Q: How does a binder hold a site where charged lysines sit among greasy leucines, isoleucines and phenylalanines? That is the problem posed by 5-formyltetrahydrofolate cyclo-ligase from Mycoplasma genitalium.

The target sequence is: MVDKNSLRKLMLLKRAELNDLEKSHLDQKINQKLMAFLITRPTIKNLALYIPIKNEVAFLDNFLDFLKLNKITSCFPSIVDQFNMKFIDQNNNEINPNDIDCFFIPLLAFNKANHRIGFGKGYYDRYLSLTSKKQLKIGIAYDFQYAEFTNDPWDYQLDLIICNG

The starting 83-residue minibinder is: SPTEDDYYDMLQEQQILANVAFEKLAAAETSEQFAAAYKLASKYLTAQQVIVAESGGLAELRKQHDAQSQKFKAFYLEHLRKN

Modelled complex:
């Protein structure tokens, strides 16, 4: 499918059709994989999370507790203007981009080349272009968000997608 | 087939509903109340994003939806801070 807006609609609707038990079960599976991913990478000390909205994969309490127990500091995206974002800690202090070890990145669709379709403003693509390859870029999604689509040449390629499958 | 004006009206309806959910988020005193209001807000924000997508990504619709998404995100960050 070439029309990205039709794909965005499809994936939003597929996520919205998850009932509470299905979503909880899928989120639990994904959160276990997130903890397993972090356990094997103890050099990850500063982790960029996202704020789960619109039925995105939630960060569950046991995962958030795991971050605290392992002294992993979290930060969250904040929009600066029409084109730019930054990351802030829980006290609203901006985090230097080079200090973030790993990004957990939301998406509506991903393909086999680890490209993503987001909400259409390109905030992540622009921000991540400023980071080095040593900083990990991990997409977080349900496995049904997989789709075949052609990426634009300037779209940022993620390192890995963690999903429930 | 909806017109552009129809999409604006549809978005506004969902934004009114989202504002009700935001009031419930602000008033939440328990984790259960917060979770229920959060889920309700997420439902209306999802409906807004679907409307934006159906419109072909009209810039003004995206701008209005983004403003509400930022308002919602502030409730989540405040909730985390209280933990």
């Amino acid at each position: 499918m070439v029309d990205k807006n039709s794909l965005r609609k499809l994936m939003l609707l597929k996520r919205a059709e998850l009932n509470d038990l299905e979503k909880s079960h899928l989120d639990q599976k994904i959160n276990q994989k997130l903890m397993a991913f972090l356990i094997t990478r103890p050099t990850i000390k500063n982790l960029a999370l996202y704020i789960p909205i619109k039925n995105e994969v939630a960060f569950l309490d046991n995962f958030l507790d795991f971050l605290k127990l392992n002294k992993i500091t979290s930060c969250f995206p904040s929009i600066v203007d029409q084109f730019n974002m930054k990351f802030i800690d829980q006290n609203n202090n901006e985090i230097n981009p080079n200090d973030i070890d790993c990004f957990f990145i939301p998406l509506l669709a991903f393909n086999k080349a680890n490209h993503r379709i987001g909400f259409g403003k390109g905030y992540y693509d622009r921000y991540l272009s400023l980071t080095s390859k040593k900083q990990l870029k991990i997409g977080i999604a349900y496995d049904f968000q997989y789709a075949e689509f052609t990426n634009d040449p300037w779209d940022y390629q993620l390192d890995l997608i963690i999903c429930n499958g | 087939s909806p017109t552009e004006d129809d999409y604006y009206d549809m978005l506004q309806e969902q934004q009114i509903l989202a504002n009700v959910a935001f009031e419930k988020l602000a008033a939440a005193e328990t984790s259960e109340q917060f979770a229920a209001a959060y889920k309700l807000a997420s439902k209306y924000l999802t409906a807004q994003q679907v409307i934006v997508a159906e419109s072909g990504g009209l810039a003004e619709l995206r701008k209005q939806h983004d403003a509400q998404s930022q308002k919602f995100k502030a409730f989540y960050l405040e909730h985390l801070r209280k933990n």

A: It has to cover the nonpolar surface while leaving the charges water or polar partners, here using its second and third helices. Every structure and outcome we discuss is computed, with no binder made or measured.

Q: In the first trial, how does binder Lys39 to Tyr compare with the start?

A: Its predicted affinity is about the same, so the start remains the incumbent, the best design so far. This helix 2 position trades a salt bridge with target Asp20 for packing against it and a hydrogen bond to the target's Leu18 backbone, apparently an even exchange.

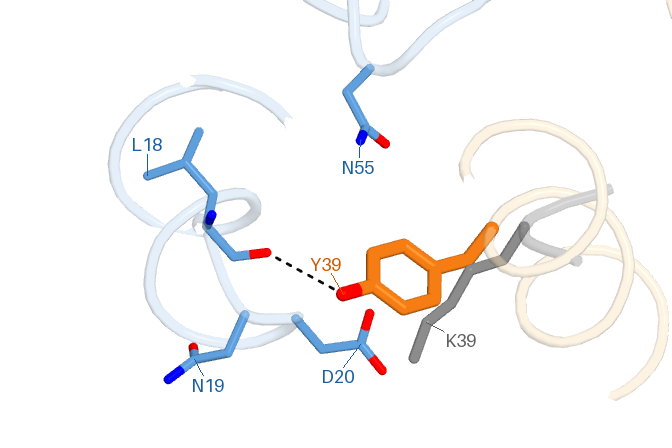
Lys39 to Tyr, with the old side chain gray, the new one orange, and target Leu18, Asn19, Asp20 and Asn55 blue. These views use one predicted model apiece and draw its polar contacts as dashes; the discussion ignores those that don't recur across predictions.

Q: Would Lys39 to Met make a stronger or weaker binder?

A: Neither, by prediction, and the incumbent stays. Methionine rests against target Asp20 without pairing with its charge, which suggests that the salt bridge is dispensable.

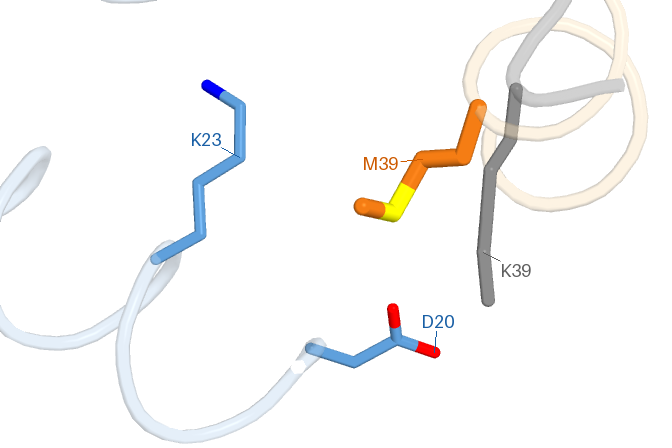
Lys39 to Met, with target Asp20 and Lys23.

Q: Do Leu45 to Asp and Leu77 to Val together improve, impair or maintain binding?

A: They are predicted to impair it greatly and are dropped. In the incumbent, Leu45 on helix 2 lies against target Lys54, and Leu77 on helix 3 against target Ile51 and Phe76. The variant cannot be placed reliably. Both substitutions remove nonpolar surface, a plausible cause, but their effects cannot be separated.

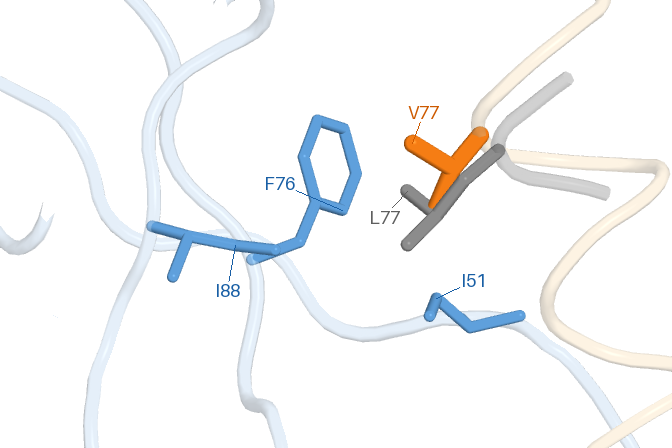
Leu77 to Val, with target Ile51, Phe76 and Ile88.

Q: Is Ala53 to Trp with Glu54 to Asp favourable?

A: Yes, the predicted gain is large, and this becomes the incumbent. On helix 2, Ala53 reaches only target Lys9, whereas tryptophan spreads across Arg8, Lys9, Leu12, Leu108 and Phe119. Binder Asp54 keeps the salt bridge to Lys9 but no longer packs against it. Burial of the broad indole ring may explain the gain, though neither substitution is tried alone.

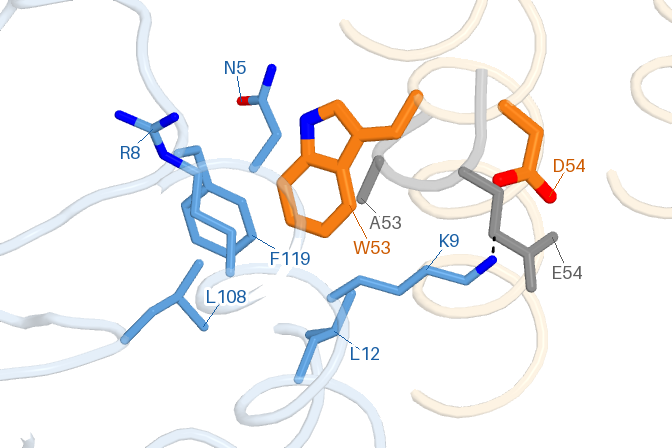
Ala53 to Trp and Glu54 to Asp, with target Arg8, Lys9, Leu12, Leu108 and Phe119.

Q: How does Trp53 to Phe with His65 to Tyr compare with the incumbent?

A: It falls far short in predicted affinity and is discarded. The smaller ring at 53 loses target Leu108 and Phe119. Tyr65, on helix 3, touches and hydrogen-bonds to target Lys54 as histidine does, while binder Leu45 loses target Ile53 and Lys54. Either substitution, or their combination, could be responsible.

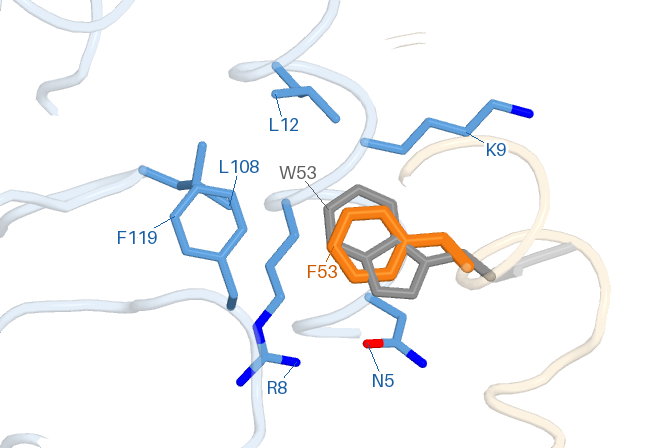
Trp53 to Phe, with target Arg8, Lys9, Leu12, Leu108 and Phe119.

Q: Would Gln70 to Met with Tyr76 to Trp bind more strongly or more weakly?

A: Far more weakly, by prediction, so neither is kept. On the incumbent's helix 3, Gln70 grazes target Ile79, and Tyr76 covers target Ile51 and Pro52. With no dependable placement for the variant, contacts cannot explain the loss.

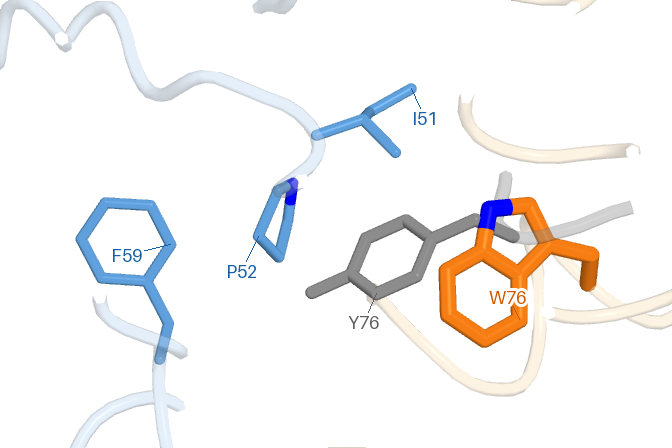
Tyr76 to Trp, with target Ile51, Pro52 and Phe59.

Q: Does Ser42 to Asp improve, impair or maintain binding?

A: It is predicted to improve binding and joins the incumbent. On helix 2, aspartate keeps serine's hydrogen bonds to the backbone of target Lys54 and Asn55 and adds packing against Ile53 and Lys54, although binder Tyr38 and Leu45 lose some packing. A carboxylate probably suits this loop because it accepts hydrogen bonds from backbone amides, with a positive lysine nearby.

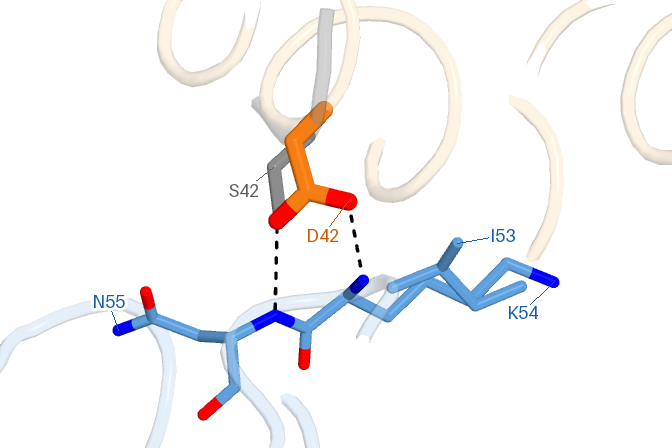
Ser42 to Asp, with target Ile53, Lys54 and Asn55.

Q: Is Asp42 to Trp with Lys73 to Phe a favourable change?

A: No, it is computed to be highly unfavourable, and the incumbent stands. No trustworthy arrangement emerges. Tryptophan may crowd the loop that Asp42 holds, or a rigid phenylalanine on helix 3 may fit poorly where flexible Lys73 lies along target Ile51 and Ile53.

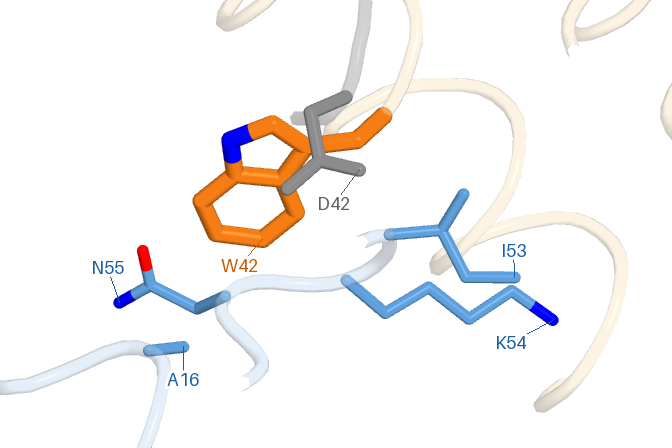
Asp42 to Trp, with target Ala16, Ile53, Lys54 and Asn55.

Q: How does Arg62 to Glu with Ser69 to Glu compare?

A: It slightly outperforms the incumbent in predicted affinity, and both substitutions carry forward. The old helix 3 residues only brush the target. Now Glu62 lies against target Lys121 and forms a salt bridge with it, while Glu69 touches target Ile53 and pairs with Lys54. Complementary charge is the likely benefit, though each one's share is unknown.

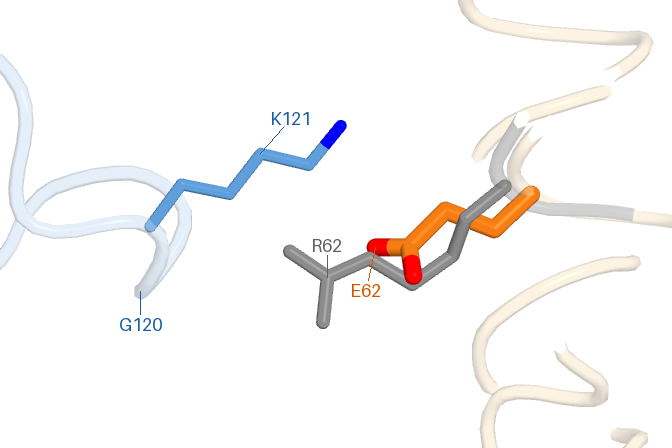
Arg62 to Glu, with target Gly120 and Lys121.

Q: Would Asp42 to Asn be stronger or weaker?

A: Slightly weaker, as modelled, so aspartate stays. Asparagine retains contact with target Ile53 and the bond to the Lys54 backbone, but loses the Asn55 bond and the packing against Lys54. Since the two side chains are similar in size, the carboxylate itself seems to help.

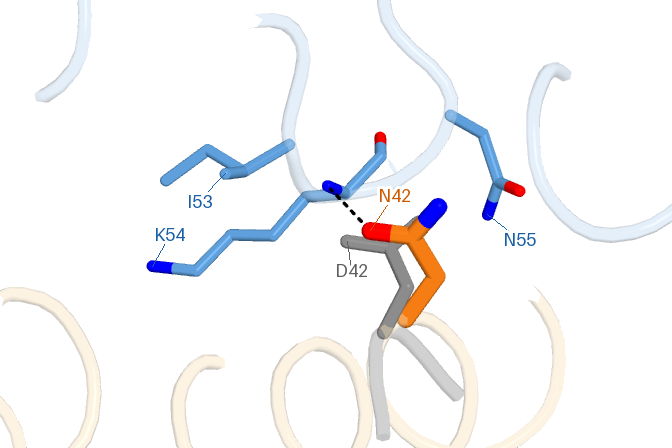
Asp42 to Asn, with target Ile53, Lys54 and Asn55.

Q: What is your estimate for Arg81 to Gln?

A: It is expected to maintain binding, leaving the incumbent unchanged. Both side chains hydrogen-bond from helix 3 to the backbone of target Gln90, so the positive charge appears unnecessary.

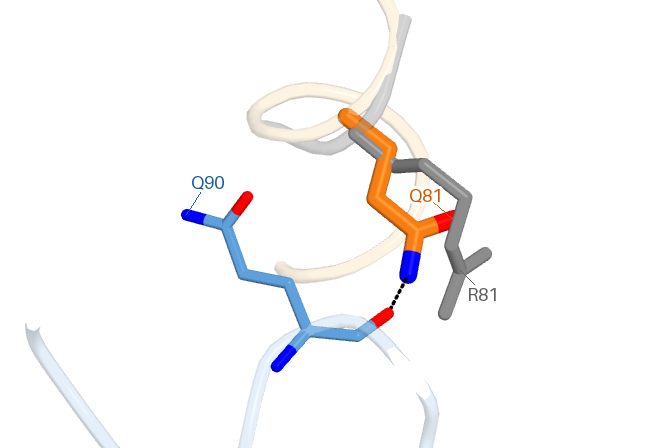
Arg81 to Gln, with target Gln90.

Q: Is Gln49 to Glu with Trp53 to Phe favourable?

A: It is neutral in the prediction and is not adopted. On helix 2, Glu49 keeps the packing against target Leu12, Lys54 and Phe119, and a salt bridge replaces the hydrogen bond to Lys54. Phe53 loses target Leu108 but this time retains Phe119. The bridge might offset a cost of the smaller ring, or the earlier loss with Phe53 might owe more to Tyr65.

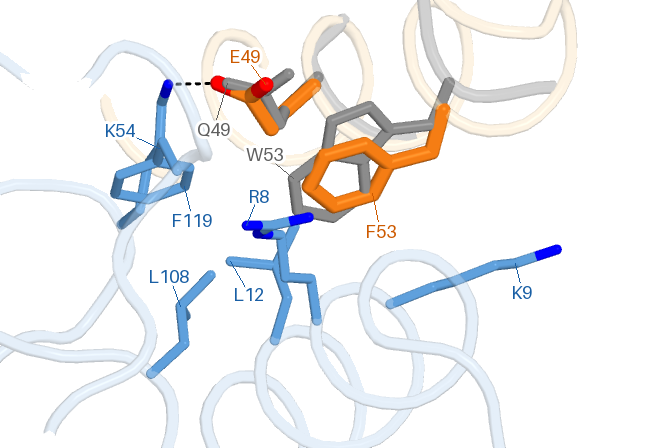
Gln49 to Glu and Trp53 to Phe, with target Leu12, Lys54, Leu108 and Phe119.

Q: How does Ala21 to Glu with Phe72 to Leu compare?

A: It closely matches the incumbent in predicted affinity and does not replace it. Position 21, on helix 1, has no lasting target contact either way. On helix 3, Leu72 only skims target Ile53, which phenylalanine rests against, so that contact seems to matter little.

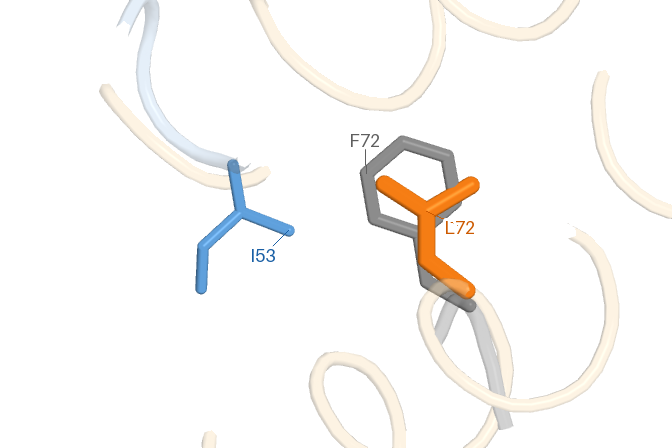
Phe72 to Leu, with target Ile53.

Q: Would Tyr76 to Trp alone be stronger or weaker?

A: Neither; predicted binding is comparable, and tyrosine stays. Tryptophan keeps target Ile51 and Pro52 and adds Phe59 and Phe76, without evident benefit. This points to Met70, or the combination, in the earlier paired trial, although the incumbent has changed since then.

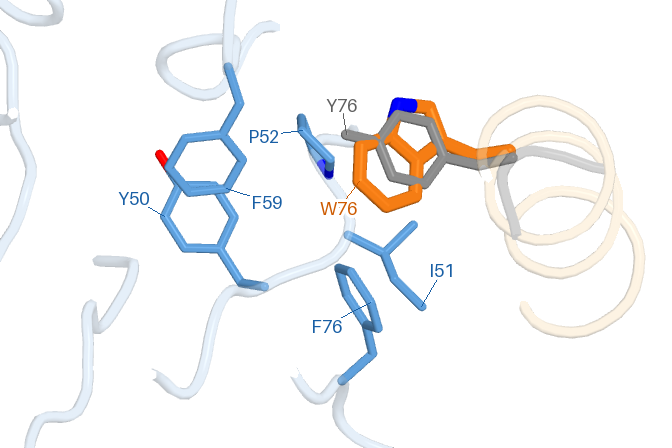
Tyr76 to Trp, with target Ile51, Pro52, Phe59 and Phe76.

Q: Which design ranks highest overall?

A: The one carrying Asp42, Trp53, Asp54, Glu62 and Glu69, which is predicted to bind far better than the start, with a confidently modelled interface.

Its sequence is: SPTEDDYYDMLQEQQILANVAFEKLAAAETSEQFAAAYKLADKYLTAQQVIVWDSGGLAELEKQHDAQEQKFKAFYLEHLRKN

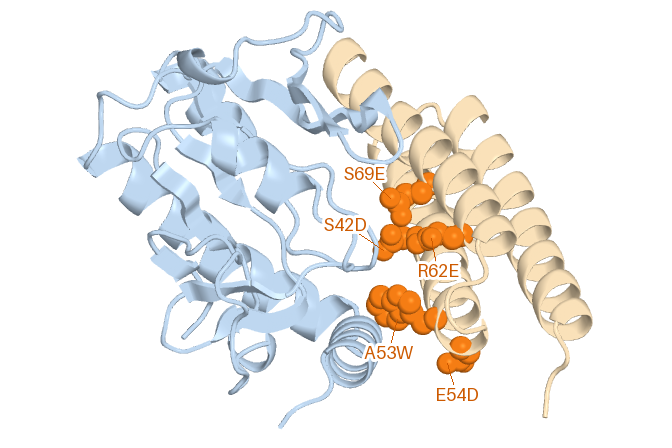
The final complex, with the target pale blue, the binder pale orange, and side chains that differ from the start as orange spheres.

Q: What does this target want from a binder?

A: On helix 2, the predictions favour tryptophan at 53, reaching target Leu12, Leu108 and Phe119, together with aspartate at 54 beside target Lys9. They also favour a small carboxylate at 42 against the backbone of target Lys54 and Asn55. On helix 3, glutamates at 62 and 69, facing target Lys121 and Lys54, together add a little, and either tyrosine or tryptophan at 76 can cover target Ile51 and Pro52. Binder positions 21, 39, 72 and 81 tolerate the substitutions tried.

The large predicted losses all come from pairs, so the combinations to avoid are Asp45 with Val77, Phe53 with Tyr65, Met70 with Trp76, and Trp42 with Phe73.